# Designing a minibinder against a Phytophthora protein

The target is the U2A'/phosphoprotein 32 family A C-terminal domain-containing protein from Phytophthora.

Target sequence: MVAQDGSSVFTSTTITETTGEAEHEQIQEIEVIFGTFGRIGGNALDKCKNLQKLTMVNCNLEVISNLEPVGASLVHLCLSNQNITRMSGLSSLRQLRHLYLQQNRISRIEGLERFCD

Starting binder sequence: SLHVYIGNELPKDATALRKAVAIELAQKELKKLGVKAEPKDIYEKMKKGIKLSDDVYKFEVELELDDGRKVIYEIEVDLKTKTVKQKQIN

Co-folded model of the target and the binder:
Amino acid sequence: MVAQDGSSVFTSTTITETTGEAEHEQIQEIEVIFGTFGRIGGNALDKCKNLQKLTMVNCNLEVISNLEPVGASLVHLCLSNQNITRMSGLSSLRQLRHLYLQQNRISRIEGLERFCD
Amino acid sequence: SLHVYIGNELPKDATALRKAVAIELAQKELKKLGVKAEPKDIYEKMKKGIKLSDDVYKFEVELELDDGRKVIYEIEVDLKTKTVKQKQIN
Repeated sequence: MVAQDGSSVFTSTTITETTGEAEHEQIQEIEVIFGTFGRIGGNALDKCKNLQKLTMVNCNLEVISNLEPVGASLVHLCLSNQNITRMSGLSSLRQLRHLYLQQNRISRIEGLERFCD
Repeated sequence: SLHVYIGNELPKDATALRKAVAIELAQKELKKLGVKAEPKDIYEKMKKGIKLSDDVYKFEVELELDDGRKVIYEIEVDLKTKTVKQKQIN
């Protein structure tokens, strides 16, 4: 899918191109710096069931969504320096221990109720 | 427990964000020199350079002038002070 403003969608193909690994269940860490994605695609992470660390920095993300497939495995999430305005889509991340959202447009802490204690 | 960073913090274990900040600082300095370099191109040059410490990156950027001459700048970015040193080395 191609976005109208020159942004694109982070997809399963993006993961293969970035990591060099076509067997996504083998991937434990994804790091993308300087991409142009407005959002994570709905099927992007479906096979990343062992993903422990997801880092997307300066990727022009506008929303946090579609992280449910990695909810049982993800420990570290970094989505710093984007265009995110709301802390949403985080409740499925049952194993999360580190959340980096610096330099976004977030005005209110929210969506962390599951992580209290 | 959950460790959350939302503001402008730059902790040492936020390595990808630290790289991105260093690249943006380098880009800003190059722009002052009249050099337009895309962040991805600066990142590729930074990967070929040296990390002098947790806070300091040193690398070279090659630029081609309109007449075909090539100039090389040595760039040193200090994340602690948010400063960039640069010098032409050829």

All structures and binding outcomes described here are computed predictions, not measurements.

## Variant 1

In the starting binder, Ser1 grazes target Arg97, loop residue Asp13 hydrogen-bonds to target Tyr100, and Ile23 in the first helix rests against target Phe34. True or false: S1K + D13S + I23Q would cost the binder some of its binding.

Result: False; predicted binding is retained, and the starting design remains the incumbent, the best so far.

Binder Lys1, Ser13 and Gln23 keep the same partners. Binder Lys19 loses its salt bridge to target Glu31, with no evident net cost.

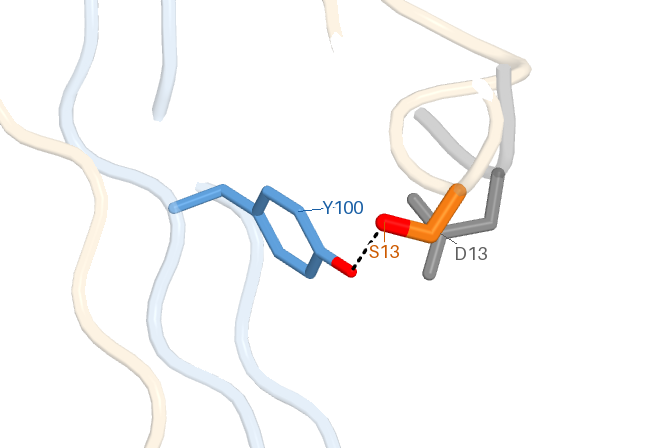
D13S beside target Tyr100, with the old side chain in gray, the new one in orange and target residues in blue. In every panel, a dashed line is a polar contact in that particular model; some don't hold up in repeat predictions, and the text doesn't count them.

## Variant 2

Binder Ala14, just before the first helix, lies against target Tyr100. Can A14L be regarded as beneficial for engaging the target?

Result: No, it is predicted to be detrimental.

The binder cannot be placed reliably, so its new contacts are unknown. Leucine may need more room than this site offers.

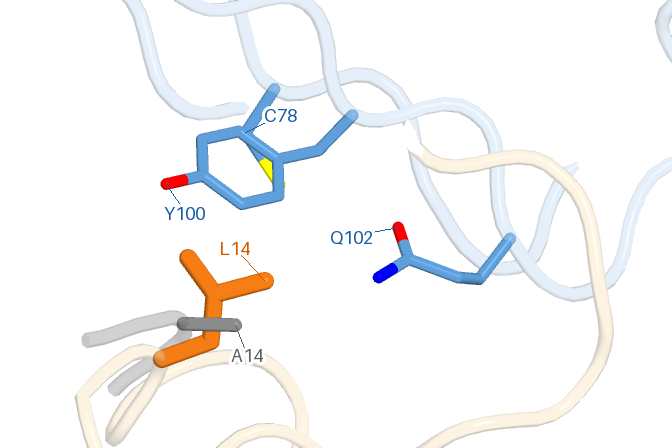
A14L with target Cys78, Tyr100 and Gln102.

## Variant 3

Near the binder's N-terminus, Leu2 nestles among target Leu96, Arg97, His98 and Phe115. Lys40, in its second helix, brushes target Phe34. Is L2M + K40R positive, negative or null for affinity?

Result: Most likely null, by prediction.

Binder Met2 trades target His98 for Leu99, and binder Arg40 hydrogen-bonds to the backbone of target Ile33. Both mutations preserve side-chain character, which may explain the tolerance.

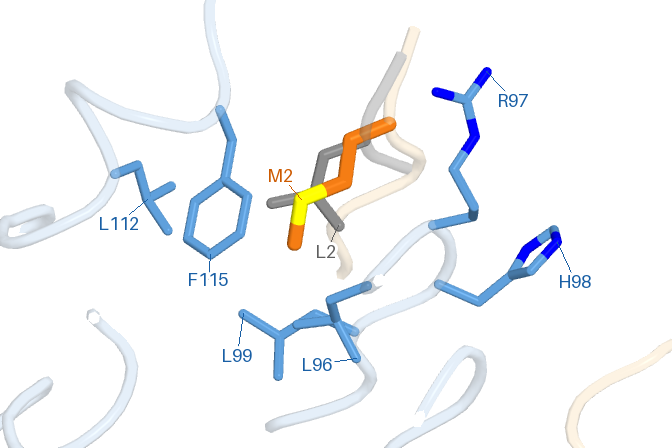
L2M among target Leu96, Arg97, His98, Leu99 and Phe115.

## Variant 4

Binder Ser1 hardly reaches target Arg97, whereas binder Ile6, just past the first strand, meets target Met87, Ile106 and Ile109. Does S1W + I6H disrupt association with the target?

Result: Yes, modelled association is weakened.

Binder Trp1 makes only glancing contacts, and His6 retains just target Ile109. Binder Tyr5 also loses its contacts with target Gln102. Polar histidine probably suits the hydrophobic patch poorly, though the two mutations are not separated.

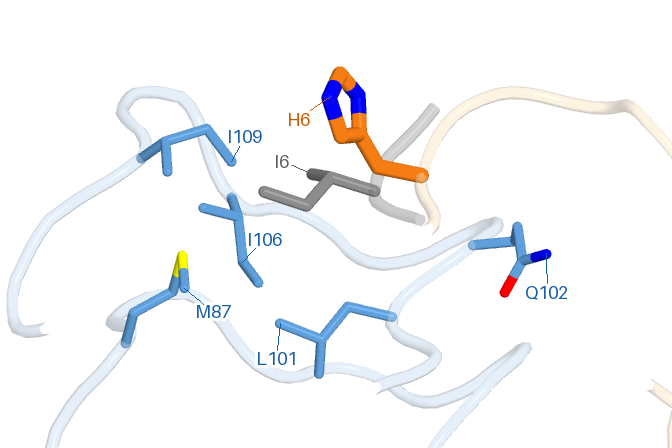
I6H with target Met87, Ile106 and Ile109.

## Variant 5

Binder Leu2 contacts target residues 96 to 98 and Phe115. Binder His3, in the first strand, pairs its backbone with target Arg97 and Leu99 and leans on His98. Binder Pro39, in the second helix, touches target Phe34. Does L2W + H3Q + P39H reduce affinity?

Result: No, predicted affinity stays about as it is.

Binder Trp2 extends to target Cys116 and Asp117, binder Gln3 hydrogen-bonds to target His98 and Tyr100, and binder His39 stays on target Phe34. The added contacts bring no clear gain, and the incumbent stands.

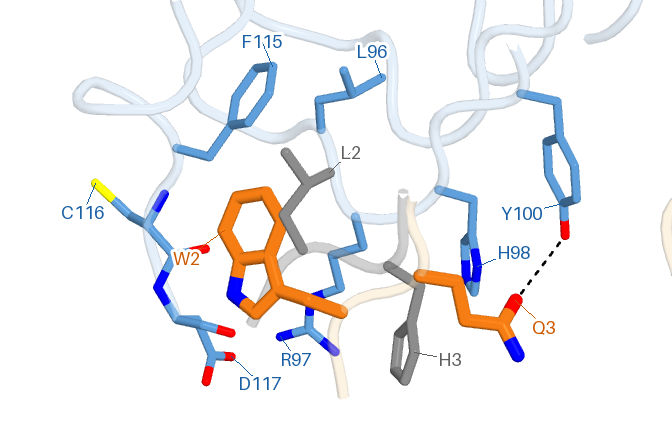
L2W + H3Q with target His98, Tyr100, Phe115, Cys116 and Asp117.

## Variant 6

Binder His3 leans on target His98, while Ala16, in the binder's first helix, sits against target Glu31 and Ile33. Good or bad for binding: H3E + A16G?

Result: Good, with a large predicted gain. This becomes the incumbent.

Binder Glu3 keeps the strand pairing and hydrogen-bonds to target His98, while binder Gly16 only skims the surface. Binder Thr15 gains a hydrogen bond to target Lys53, although binder Asp13 loses its bond to target Tyr100. A carboxylate may suit the neighborhood of target Arg97 and His98, and removing a methyl group may let the helix settle differently. Either mutation could be responsible.

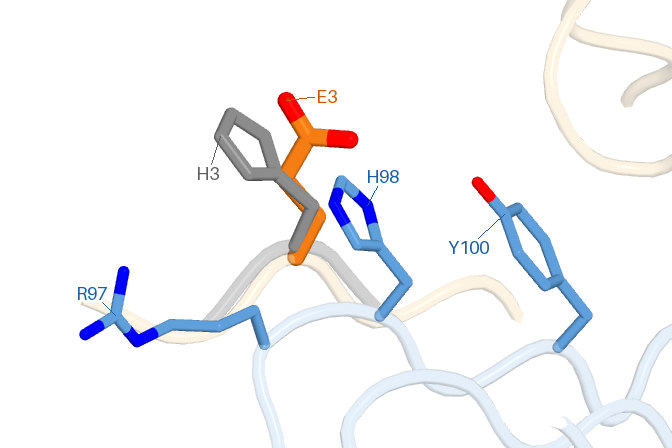
H3E with target Arg97, His98 and Tyr100.

## Variant 7

Binder Gly7, in a loop, shares a backbone hydrogen bond with target Gln103. Binder Leu17, in the first helix, contacts target Ser80 and Gln102. True or false: G7I + L17R would cost some binding.

Result: True, and the predicted loss is large.

No dependable bound arrangement emerges. Isoleucine may forbid a backbone shape that glycine allows, or arginine may bring charge into a poorly solvated spot, but there are no contacts to confirm either idea.

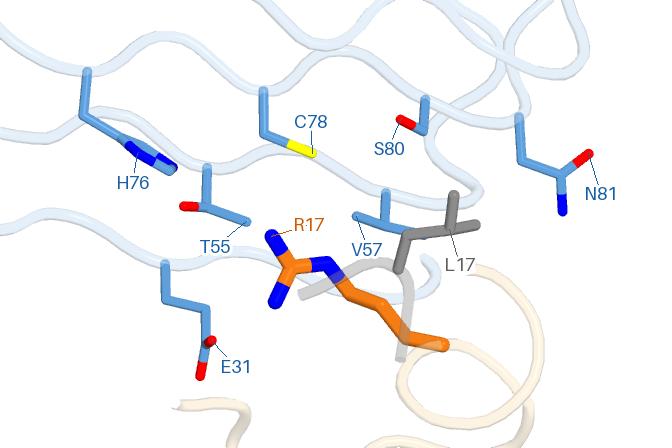
L17R with target Val57, Cys78, Ser80 and Asn81.

## Variant 8

Binder Tyr5 pairs with the target backbone and lies against target Tyr100 and Gln102. In the following loop, binder Glu9 makes a backbone hydrogen bond to target Gln102, and binder Ala14 touches target Tyr100. Is Y5R + E9S + A14E beneficial for engagement?

Result: No, it is computed to be strongly detrimental.

Binder Arg5 loses target Gln102, which binder Ser9 now scarcely reaches. Binder Glu14 hydrogen-bonds to target Thr55 and His76, but binder Thr15 lets go of target Lys53. The lost contacts, or crowding at binder position 14, plausibly outweigh the new bonds.

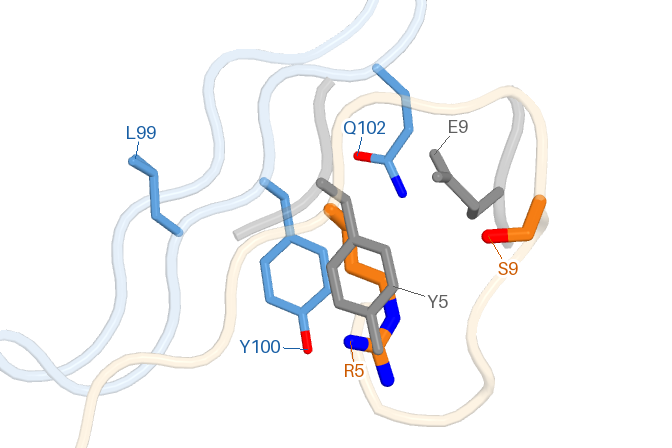
Y5R + E9S with target Leu99, Tyr100 and Gln102.

## Variant 9

Binder Thr15 hydrogen-bonds to target Lys53, and binder Leu17 contacts target Ser80 and Gln102. Binder Glu38, in a loop, has no lasting target partner. Is T15E + L17F + E38D positive, negative or null for affinity?

Result: Most likely positive, according to the prediction. All three mutations enter the incumbent.

Binder Glu15 forms a salt bridge with target Lys53, and binder Phe17 extends its reach to target Asn81 and Gln103. Binder Glu3 also gains a hydrogen bond to target Tyr100. Charge pairing and the broader ring are plausible contributors, while binder Asp38 still makes no steady contact.

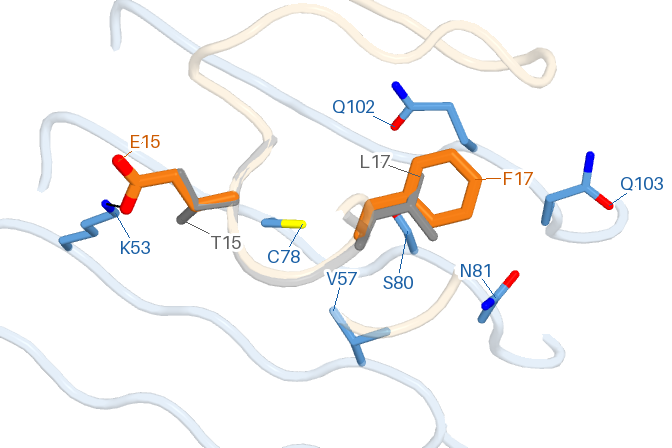
L17F + T15E with target Lys53, Ser80, Asn81, Gln102 and Gln103.

## Variant 10

Binder Glu9 bonds through its backbone to target Gln102, and binder Glu15 pairs with target Lys53. Does E9H + E15L disrupt association?

Result: Yes, predicted association is severely disrupted.

Binder His9 keeps the backbone bond, but Leu15 finds no steady partner, and binder Glu3 loses target Tyr100. Losing the salt bridge is a likely cause, although histidine may contribute.

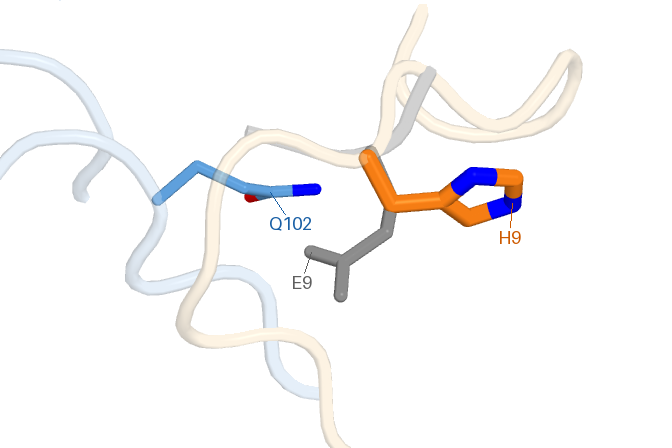
E9H beside target Gln102.

## Variant 11

Binder Ala20, in the first helix, only just reaches target Val57, Asn58 and Asn81. Does A20F reduce affinity?

Result: No, it raises predicted affinity and joins the incumbent.

Binder Phe20 presses against all three residues and target Phe34, and binder Asn8 gains a hydrogen bond to target Gln103. This mutation alone accounts for the gain, probably because its ring fills space that alanine leaves empty.

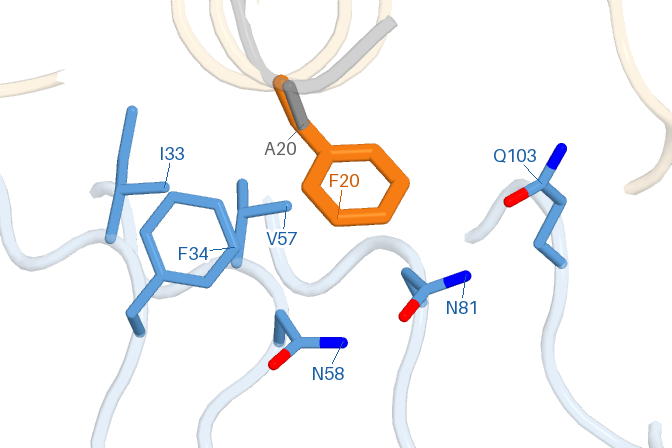
A20F with target Phe34, Val57, Asn58 and Asn81.

## Variant 12

Binder Ala14 still rests on target Tyr100. Good or bad for binding: A14I?

Result: Bad, with a large predicted loss.

Binder Ile14 touches the same tyrosine, but binder Glu3 loses its hold on that residue, and binder Val4 parts from target Ile109. Together with A14L, this suggests that extra bulk here displaces neighboring parts of the interface.

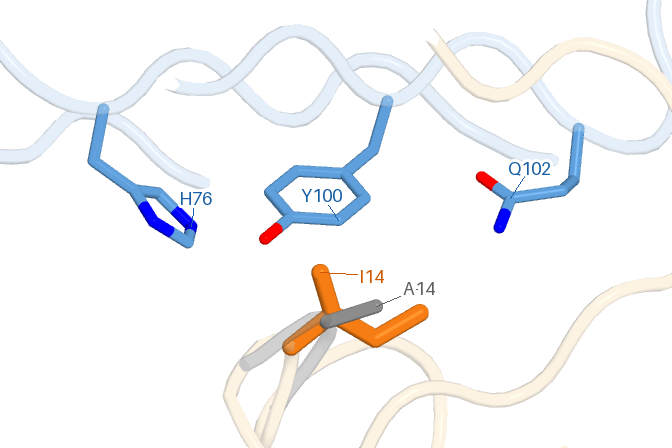
A14I with target His76, Tyr100 and Gln102.

## Variant 13

Binder Ser1 grazes target Arg97, and binder Tyr5 lies against target Tyr100 and Gln102. True or false: S1Y + Y5M would cost some binding.

Result: True, predicted binding weakens.

Binder Tyr1 remains peripheral and Met5 keeps the same partners, so the contacts do not explain the loss. A flat ring at binder position 5 may simply fit better than a flexible chain.

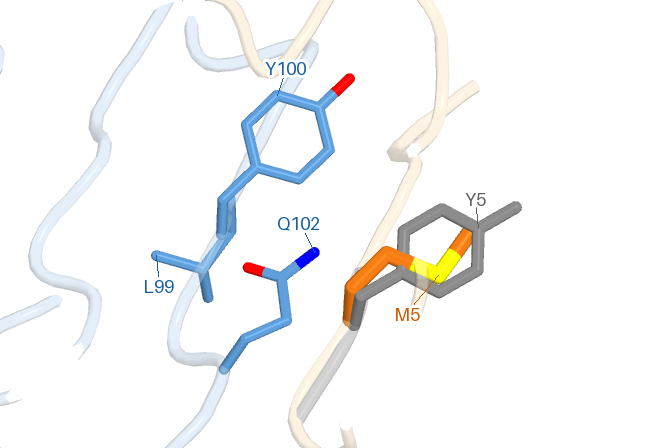
Y5M with target Leu99, Tyr100 and Gln102.

## Variant 14

Binder Ile6 now meets target Ile106, Arg108 and Ile109, while binder Phe20 covers target Phe34, Val57, Asn58 and Asn81. Can I6V + F20S be regarded as beneficial?

Result: No, it is expected to be detrimental to binding.

Binder Val6 contacts target Leu101 and Ile109, and binder Ser20 offers only a hydrogen bond to target Asn81. Both side chains shrink, so the variant probably buries less hydrophobic surface.

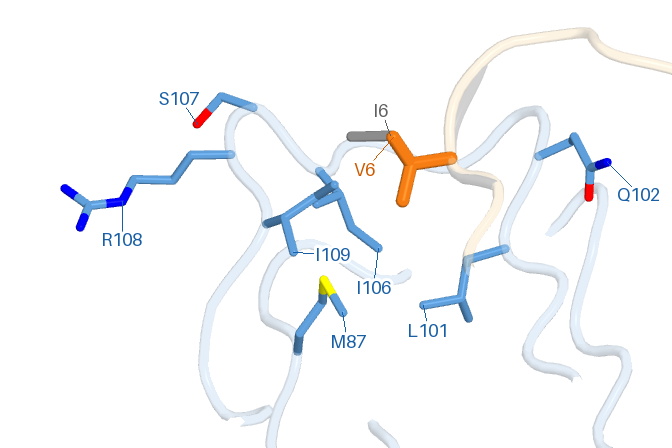
I6V with target Leu101, Ile106, Arg108 and Ile109.

## Variant 15

Binder Phe20 occupies the site formed by target Phe34, Val57, Asn58 and Asn81. Is F20W positive, negative or null for affinity?

Result: Most likely negative, as modelled.

Binder Trp20 touches the same residues, leaving no obvious explanation in the contacts. The site may accommodate a phenyl ring more comfortably than the larger indole.

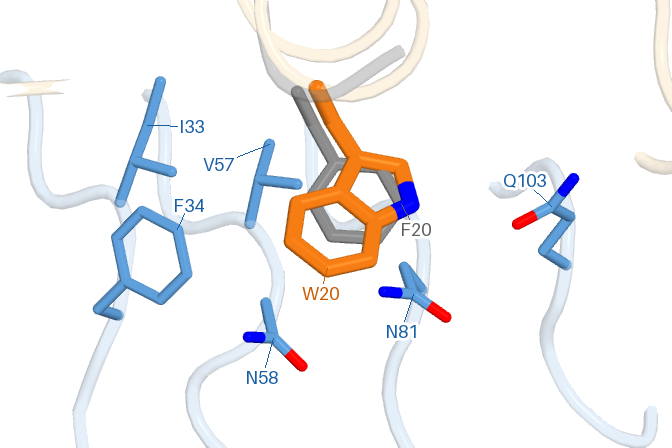
F20W with target Phe34, Val57, Asn58 and Asn81.

## Variant 16

Binder Glu9 makes its backbone bond to target Gln102, and binder Phe17 spans target Ser80, Gln102 and Gln103. Does E9D + F17L disrupt association?

Result: Yes, computed association is weaker.

Binder Asp9 keeps its bond, but binder Leu17 and Asn8 both lose target Gln103, and binder Glu3 loses target Tyr100. Like variant 9, this suggests a preference for phenylalanine, though neither comparison isolates it.

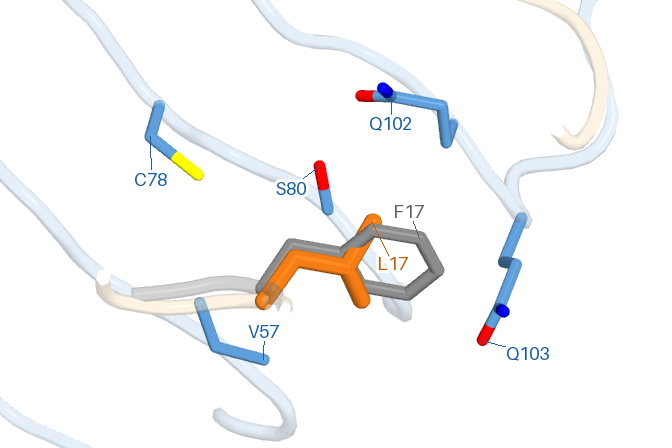
F17L with target Ser80, Gln102 and Gln103.

## Variant 17

Binder Leu2 sits among target residues 96 to 98, Leu112 and Phe115. Binder Glu3 hydrogen-bonds to target His98 and Tyr100, and binder Ile23 touches target Phe34. Does L2F + E3D + I23M reduce affinity?

Result: Yes, predicted affinity falls sharply.

Binder Phe2 occupies much the same site, Asp3 loses target Tyr100, and binder Met23 shifts to target Ile33. The salt bridge from binder Lys19 to target Glu31 also breaks. Aspartate may be too short to span both partners, but any of the three mutations could contribute.

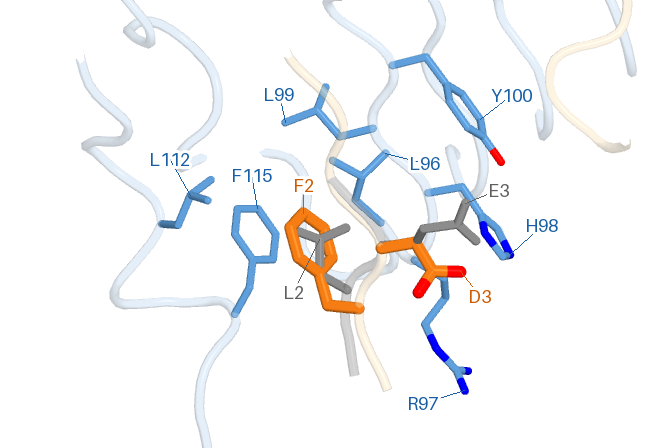
L2F + E3D with target Leu96, His98, Tyr100, Leu112 and Phe115.

## The final design

The best design is variant 11, which carries H3E + T15E + A16G + L17F + A20F + E38D. Its interface is confidently modelled, and it is predicted to bind far better than the start.

Final binder sequence: SLEVYIGNELPKDAEGFRKFVAIELAQKELKKLGVKADPKDIYEKMKKGIKLSDDVYKFEVELELDDGRKVIYEIEVDLKTKTVKQKQIN

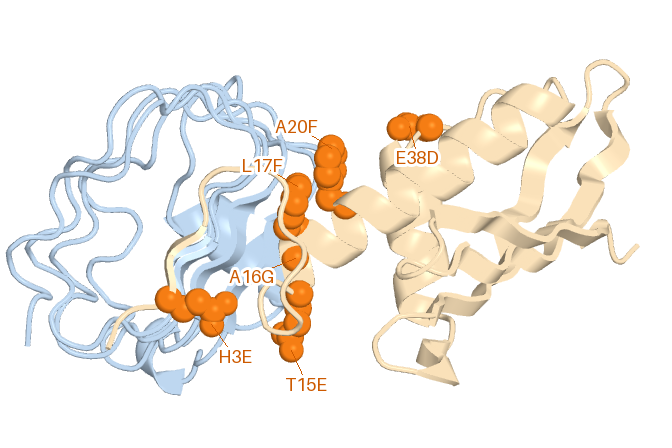
The final complex, with the target in pale blue, the binder in pale orange and side chains that differ from the start as orange spheres.

## What this target wants from a binder

The predictions favor a binder strand that pairs through positions 3 and 5 with the backbone of target Arg97, Leu99 and Leu101. Hydrophobic side chains at binder positions 2, 4 and 6 cover the patch around target Ile109, Leu112 and Phe115. Glutamate appears to suit binder position 3, reaching target His98 and Tyr100, with tyrosine at binder position 5 and glycine at 7.

In and just before the binder's first helix, they favor alanine at 14, an acid at 15 facing target Lys53, glycine at 16, and phenylalanine at 17 and 20. The evidence is cleanest at 14 and 20, where single mutations are tested; the other preferences are inferred from combinations.

They disfavor bulk at binder position 14, a much smaller or larger side chain at 20, and combinations that put a polar residue at 6, shorten Glu3 or remove the charge at 15. Added contacts alone do not ensure better predicted binding.